# Shaping a minibinder against a bacterial Bro-N domain protein

The target, a bacterial Bro-N domain-containing protein: MNTEQALVAFEDYKIRRFYDARDETWYFSVIDIVAALTDSVNPRDYWFKMKIRVKTEAGLELSTICRQLKMKSPDGKMRATDCSDVKGLLRIIQSIPSPKALSYAAWRSEEVDLPLRTT

The starting design, a 91-residue minibinder: MSIKEELEEALQKLAKRLDPDTAEAIRKAFPSIINGTADNIDDISKKLKKQFFLLKLLIYTSSDGDDDDYEDELKYFRKLLKRFLEEKEEE

The binder's helix 3 lies along a largely hydrophobic stretch of the target that includes F10, I15, F28, L37 and I93. Helix 2 meets the target's V86, K87 and L90, while helix 4 covers its Y104 and W107. All structures and effects on binding here are computed, with no experiment behind them. A script picks the replacements, always in the binder, and applies them to the best design so far.

Step 1. With K47->R, F53->L and R78->M, the design is predicted to come out behind the start. F53 originally rests on the target's F10, A36 and L37, R78 forms salt bridges with its E110 and D113, and K47 only grazes its Q94. The variant has no reliable pose. Losing the aromatic ring or the charge could matter, but the effects cannot be separated.

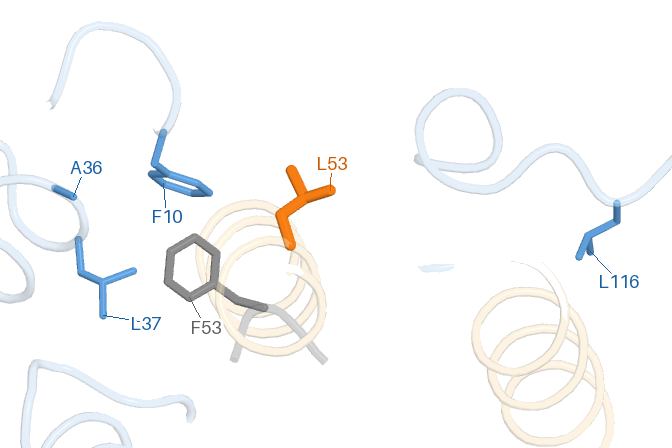
F53->L beside the target's F10, A36 and L37, with the old side chain gray, the new one orange and target residues blue. In every panel, a dashed line is a polar contact in that particular model; the discussion ignores those that don't recur across predictions.

Step 2. For the L81->H variant, predicted binding is worse. Leucine sits against the target's W107, and with histidine the model cannot place the binder confidently. Since this is a lone replacement, it suggests that the tryptophan prefers a nonpolar neighbor here.

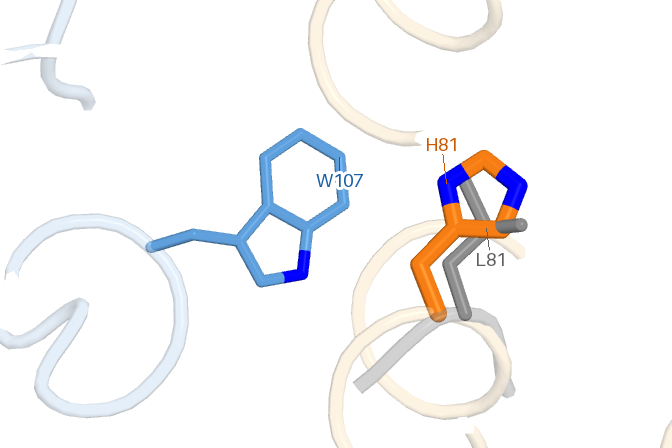
L81->H, overlaid on the earlier pose, with the target's W107.

Step 3. Under D42->N, predicted affinity goes up. Aspartate hardly reaches the target's Y104, whereas asparagine hydrogen-bonds to its backbone, plausibly because an amide can donate a hydrogen bond where a carboxylate cannot. Elsewhere, L57 gains the target's F28, while F52 and R78 lose packing against the target's W107 and E110, respectively. N42 is carried forward.

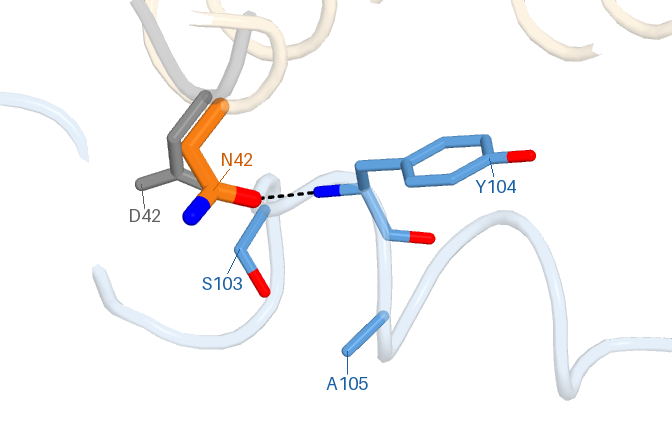
D42->N beside the target's S103, Y104 and A105.

Step 4. Relative to the best design so far, D43->I with T61->A makes the modelled interaction weaker. D43 has no lasting contact, but T61 lies against the target's V8 and R17, with a backbone hydrogen bond to the latter. No dependable pose emerges. Trimming threonine may cost packing, though alanine is not tested alone.

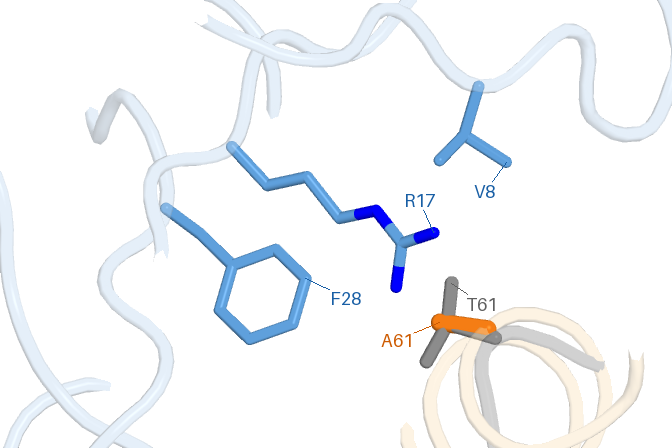
T61->A, overlaid on the earlier pose, with the target's V8, R17 and F28.

Step 5. If R78->K, L85->N and E89->T go in, the best design so far is expected to remain much the better binder. R78 now only brushes the target. L85, however, covers the target's Y104 and W107, and E89 hydrogen-bonds to its Y104 and pairs with its R108. The new pose is uncertain, but small polar residues seem poor substitutes over this aromatic patch.

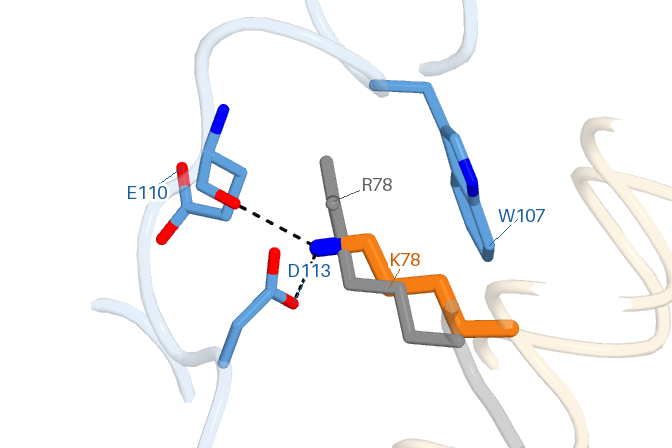
R78->K with the target's W107, E110 and D113.

Step 6. Combining T61->A and R78->K seems, in the prediction, to hurt binding, and the pose is again unresolved. R78 has little contact to lose. Suspicion therefore falls on removing T61's side chain from the target's V8 and R17, a change shared with step 4.

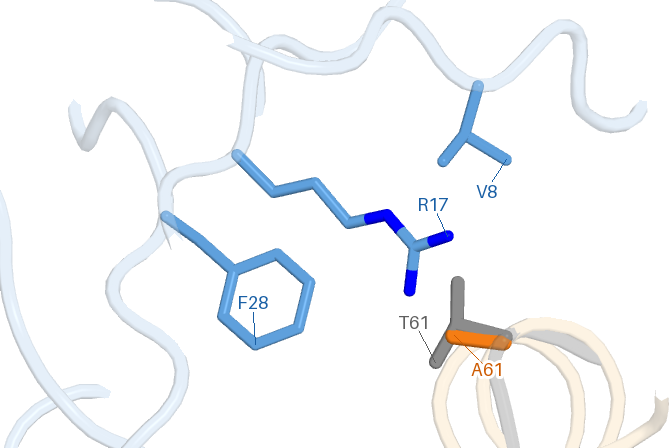
T61->A, superimposed on the earlier pose, near the target's V8, R17 and F28.

Step 7. With T61->V and L74->M, the design should come out behind the best design so far. L74 scarcely meets the target's L116, and the variant has no trustworthy pose. Valine keeps threonine's shape but lacks its hydroxyl, hinting that polarity matters beside the target's R17, although methionine could also contribute.

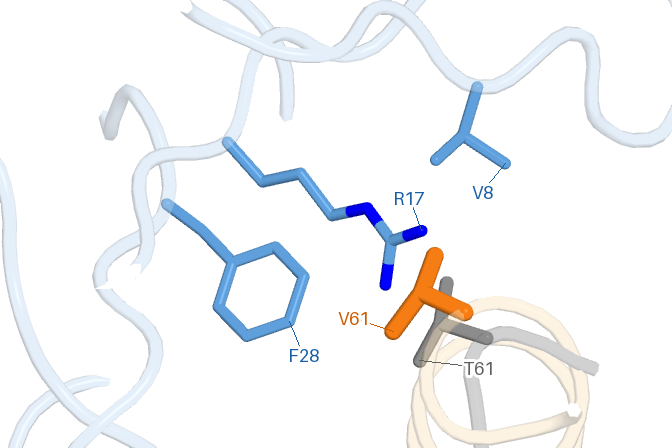
T61->V, overlaid on the earlier pose, with the target's V8, R17 and F28.

Step 8. For the K46->R, F53->H variant, the interface is computed to bind worse. K46 lies on the target's S98 and S103, and F53 on its F10, A36 and L37. The new contacts are uncertain. Histidine keeps a ring, but a smaller, more polar one that probably suits this hydrophobic pocket less well.

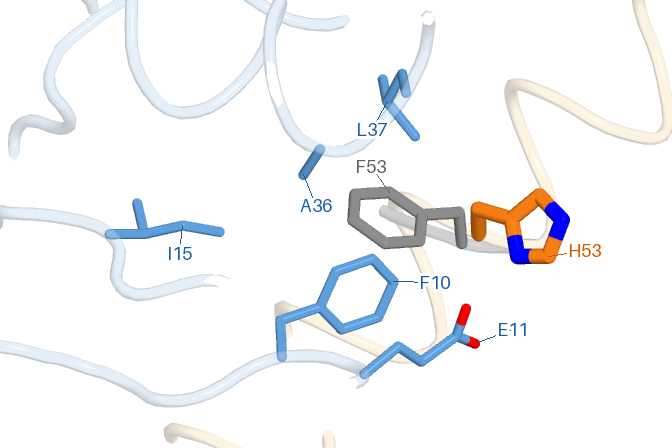
F53->H among the target's F10, E11, I15, A36 and L37.

Step 9. Under I41->Q, N42->F and Q51->R, predicted affinity goes down. I41 packs against the target's Y104, N42 bonds to that residue's backbone, and Q51 skims the target's L90, I93 and Q94. The model settles on no clear pose. Phenylalanine cannot make the amide's hydrogen bond, which is one possible cause among several.

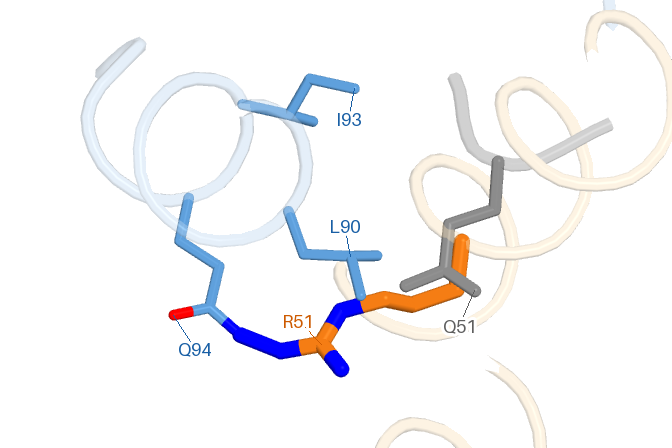
Q51->R with the target's L90, I93 and Q94.

Step 10. Relative to the best design so far, I26->F with L58->V makes the predicted interaction much stronger. I26 only grazes the target's L90, while F26 covers both its V86 and L90. V58 keeps leucine's partners, the target's F28 and V86. The larger ring may fill hydrophobic space, with valine making room, but neither is tested alone.

K50 also gains the target's L37, Q51 gains its L90, and T61 now hydrogen-bonds to its R17 through the side chain instead of the backbone. Both replacements are carried forward.

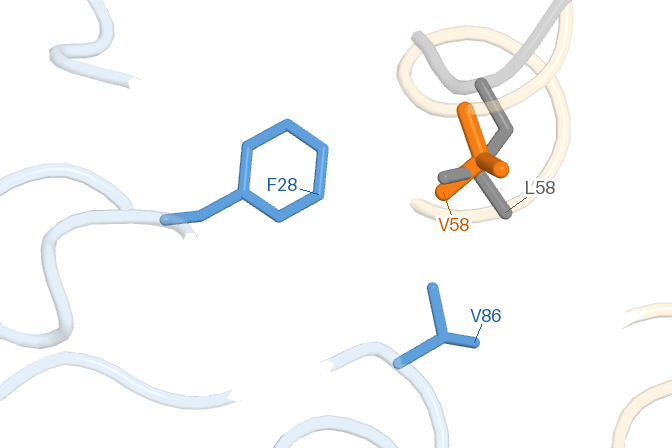
L58->V against the target's F28 and V86.

Step 11. With T22->S, K47->R and R78->K, the best design so far is expected to be outperformed. S22 still meets the target's V86, and R47 has no lasting contact. K78 stays on the target's W107 but gives up the backbone hydrogen bonds and the salt bridge to target E110 that arginine makes after step 10. S45, K49 and K50 lose contacts too, so the contacts do not explain the gain. All three replacements are kept.

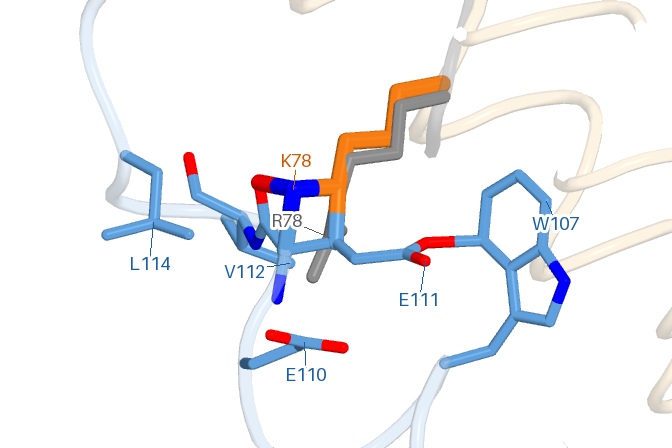
R78->K near the target's W107, E110, E111 and V112.

Step 12. Pairing Q51->F with K56->L seems to hurt predicted binding badly. F51 still lies on the target's L90 and L56 on its F10, but K56's salt bridge to the target's E11 disappears and the pose shifts. Losing that charge pair is a plausible cause, as is the added bulk at 51.

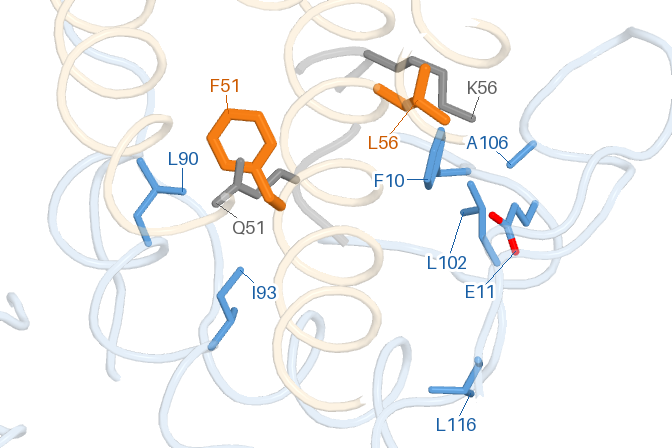
K56->L and Q51->F with the target's F10, E11, L90 and I93.

Step 13. With K82->N, the design should come out about level with the best design so far. Asparagine loses lysine's contact with the target's W107 but keeps the packing and backbone hydrogen bond at its R108. I41 and K49 pick up the target's Y104 and L102, respectively. A long, charged side chain appears unnecessary here, and the replacement is not adopted.

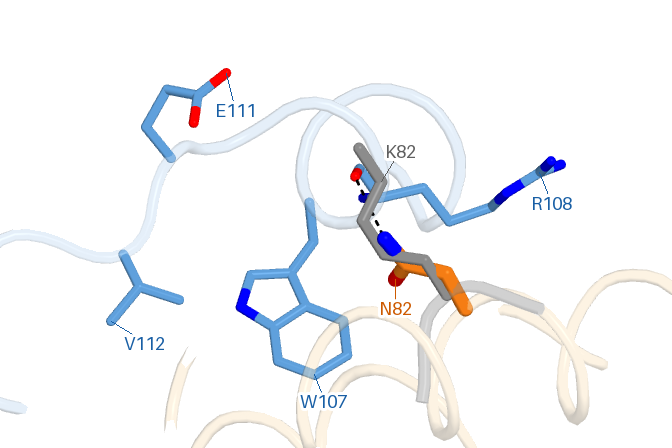
K82->N beside the target's W107 and R108.

Step 14. For the T61->D, L85->M variant, modelled binding is far worse. T61 hydrogen-bonds to the target's R17 and packs against its R17, W26 and F28, while L85 covers its Y104 and W107. The binder shifts, neither new residue holds a contact, and L57 and Y60 lose the target's I15 and V8. Aspartate might look like a natural partner for arginine, but no salt bridge appears.

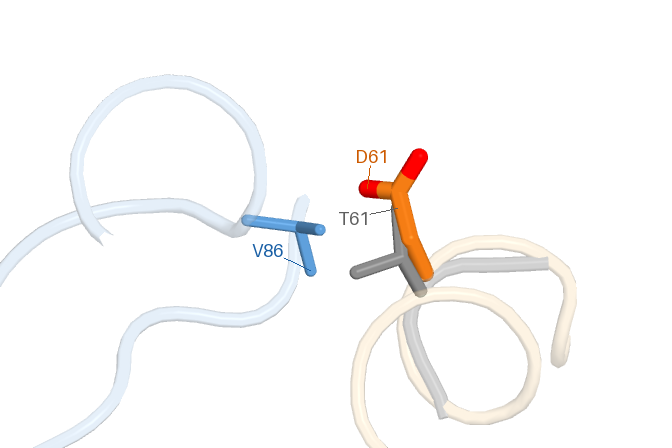
T61->D, with the old binder overlaid on the new pose and the target's V86 drawn.

Step 15. Under F26->R, N42->V and F53->I, predicted affinity falls sharply, with no reliable pose. N42 makes only glancing contact at this stage. F26, though, covers the target's V86 and L90, and F53 reaches its F10, E11, Y13, I15, A36 and L37. Removing both rings probably strips away much of the hydrophobic fit.

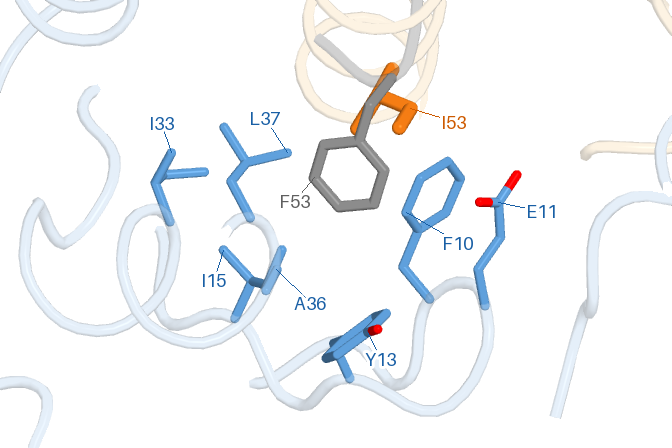
F53->I, overlaid on the earlier pose, with the target's F10, Y13, I15, A36 and L37.

Step 16. Relative to the best design so far, F26->H with T61->W makes the computed interaction much weaker. The pose is uncertain, so any reason is tentative. Histidine may be too polar for the target's V86 and L90, and tryptophan may be unable to copy threonine's compact fit against its R17, W26 and F28.

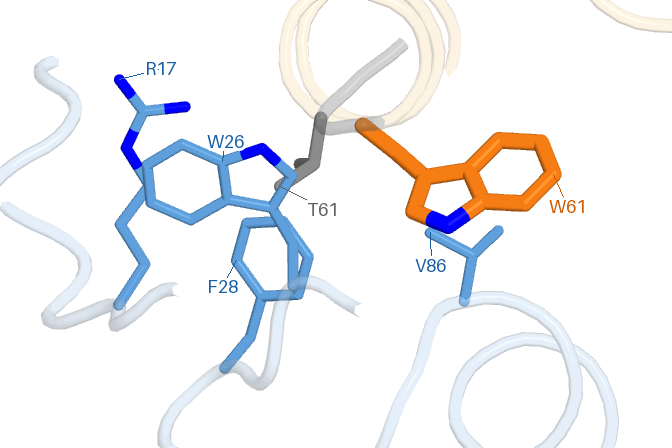
T61->W with the target's R17, W26, F28 and V86.

Step 17. If A38->E, D43->I and K46->S go in, the result is expected to outperform the best design so far. Position 38 stays clear of the target. Unlike aspartate, I43 packs against the target's S98 and K100. S46 trades lysine's broad contact with that loop for packing and a hydrogen bond at the target's S98 alone, and N42 regains its bond to the backbone of target Y104. The changes may together seat the loop more snugly, and all three are carried forward.

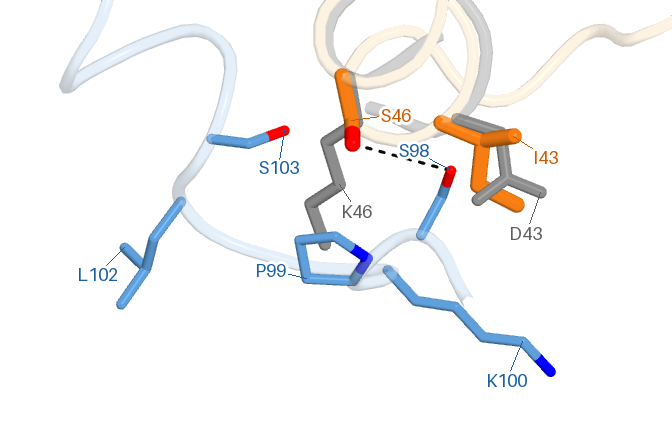
K46->S and D43->I along the target's S98, P99, K100, L102 and S103.

Step 18. Combining K49->E and L74->F seems not to matter for predicted binding. E49 keeps lysine's contact with the target's W107 but loses the salt bridge to its E110, and neither residue at 74 holds a contact. That salt bridge may be dispensable, or offset by a new backbone hydrogen bond from S46 to the target's S103. Neither replacement is kept.

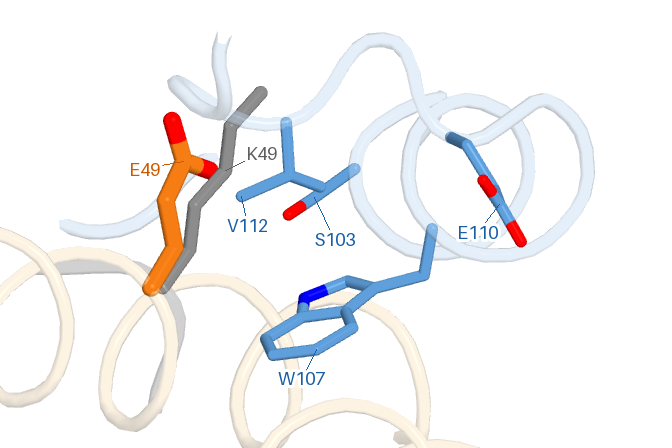
K49->E near the target's S103, W107, E110 and V112.

The best design overall comes from step 17. It carries T22->S, I26->F, A38->E, D42->N, D43->I, K46->S, K47->R, L58->V and R78->K, has a confidently modelled interface, and is predicted to bind far better than the start.

Its sequence: MSIKEELEEALQKLAKRLDPDSAEAFRKAFPSIINGTEDNINIISSRLKKQFFLLKLVIYTSSDGDDDDYEDELKYFKKLLKRFLEEKEEE

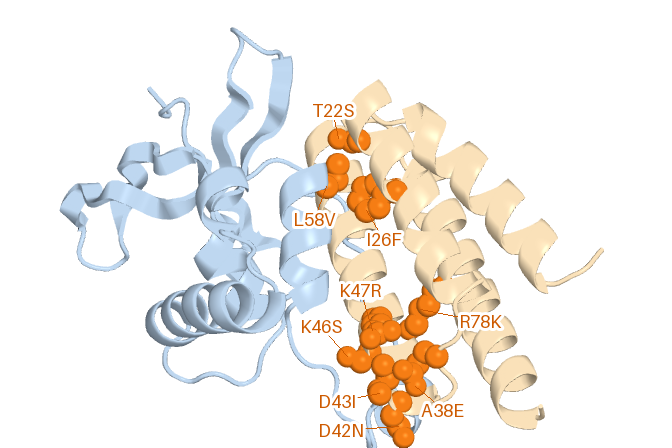
The final complex, with the target pale blue, the binder pale orange and side chains that differ from the start as orange spheres.

So what does this target want? The predictions favor a hydrophobic core built on helix 3, with F53 in the pocket around the target's F10, A36 and L37, and aliphatic side chains at 54, 57 and 58 alongside. From helix 2, they favor phenylalanine at 26 over the target's V86 and L90, paired with valine at 58. On helix 4, leucines at 81 and 85 suit the target's W107 and Y104.

Around that core, the favored designs have specific polar partners: threonine at 61 for the target's R17, lysine at 56 for its E11, and asparagine at 42 for the backbone around its Y104. Isoleucine at 43 and serine at 46 together fit the loop at the target's S98. Positions 49, 74 and 82 look more forgiving.

The predictions argue against polar or charged residues at 26, 53 and 81, against trading F53's ring for an aliphatic side chain, and against replacing T61. They also discourage making 51 and 56 hydrophobic together. Most of these warnings come from combined replacements, often without a clear pose, so only the one at 81 rests on a change tested alone.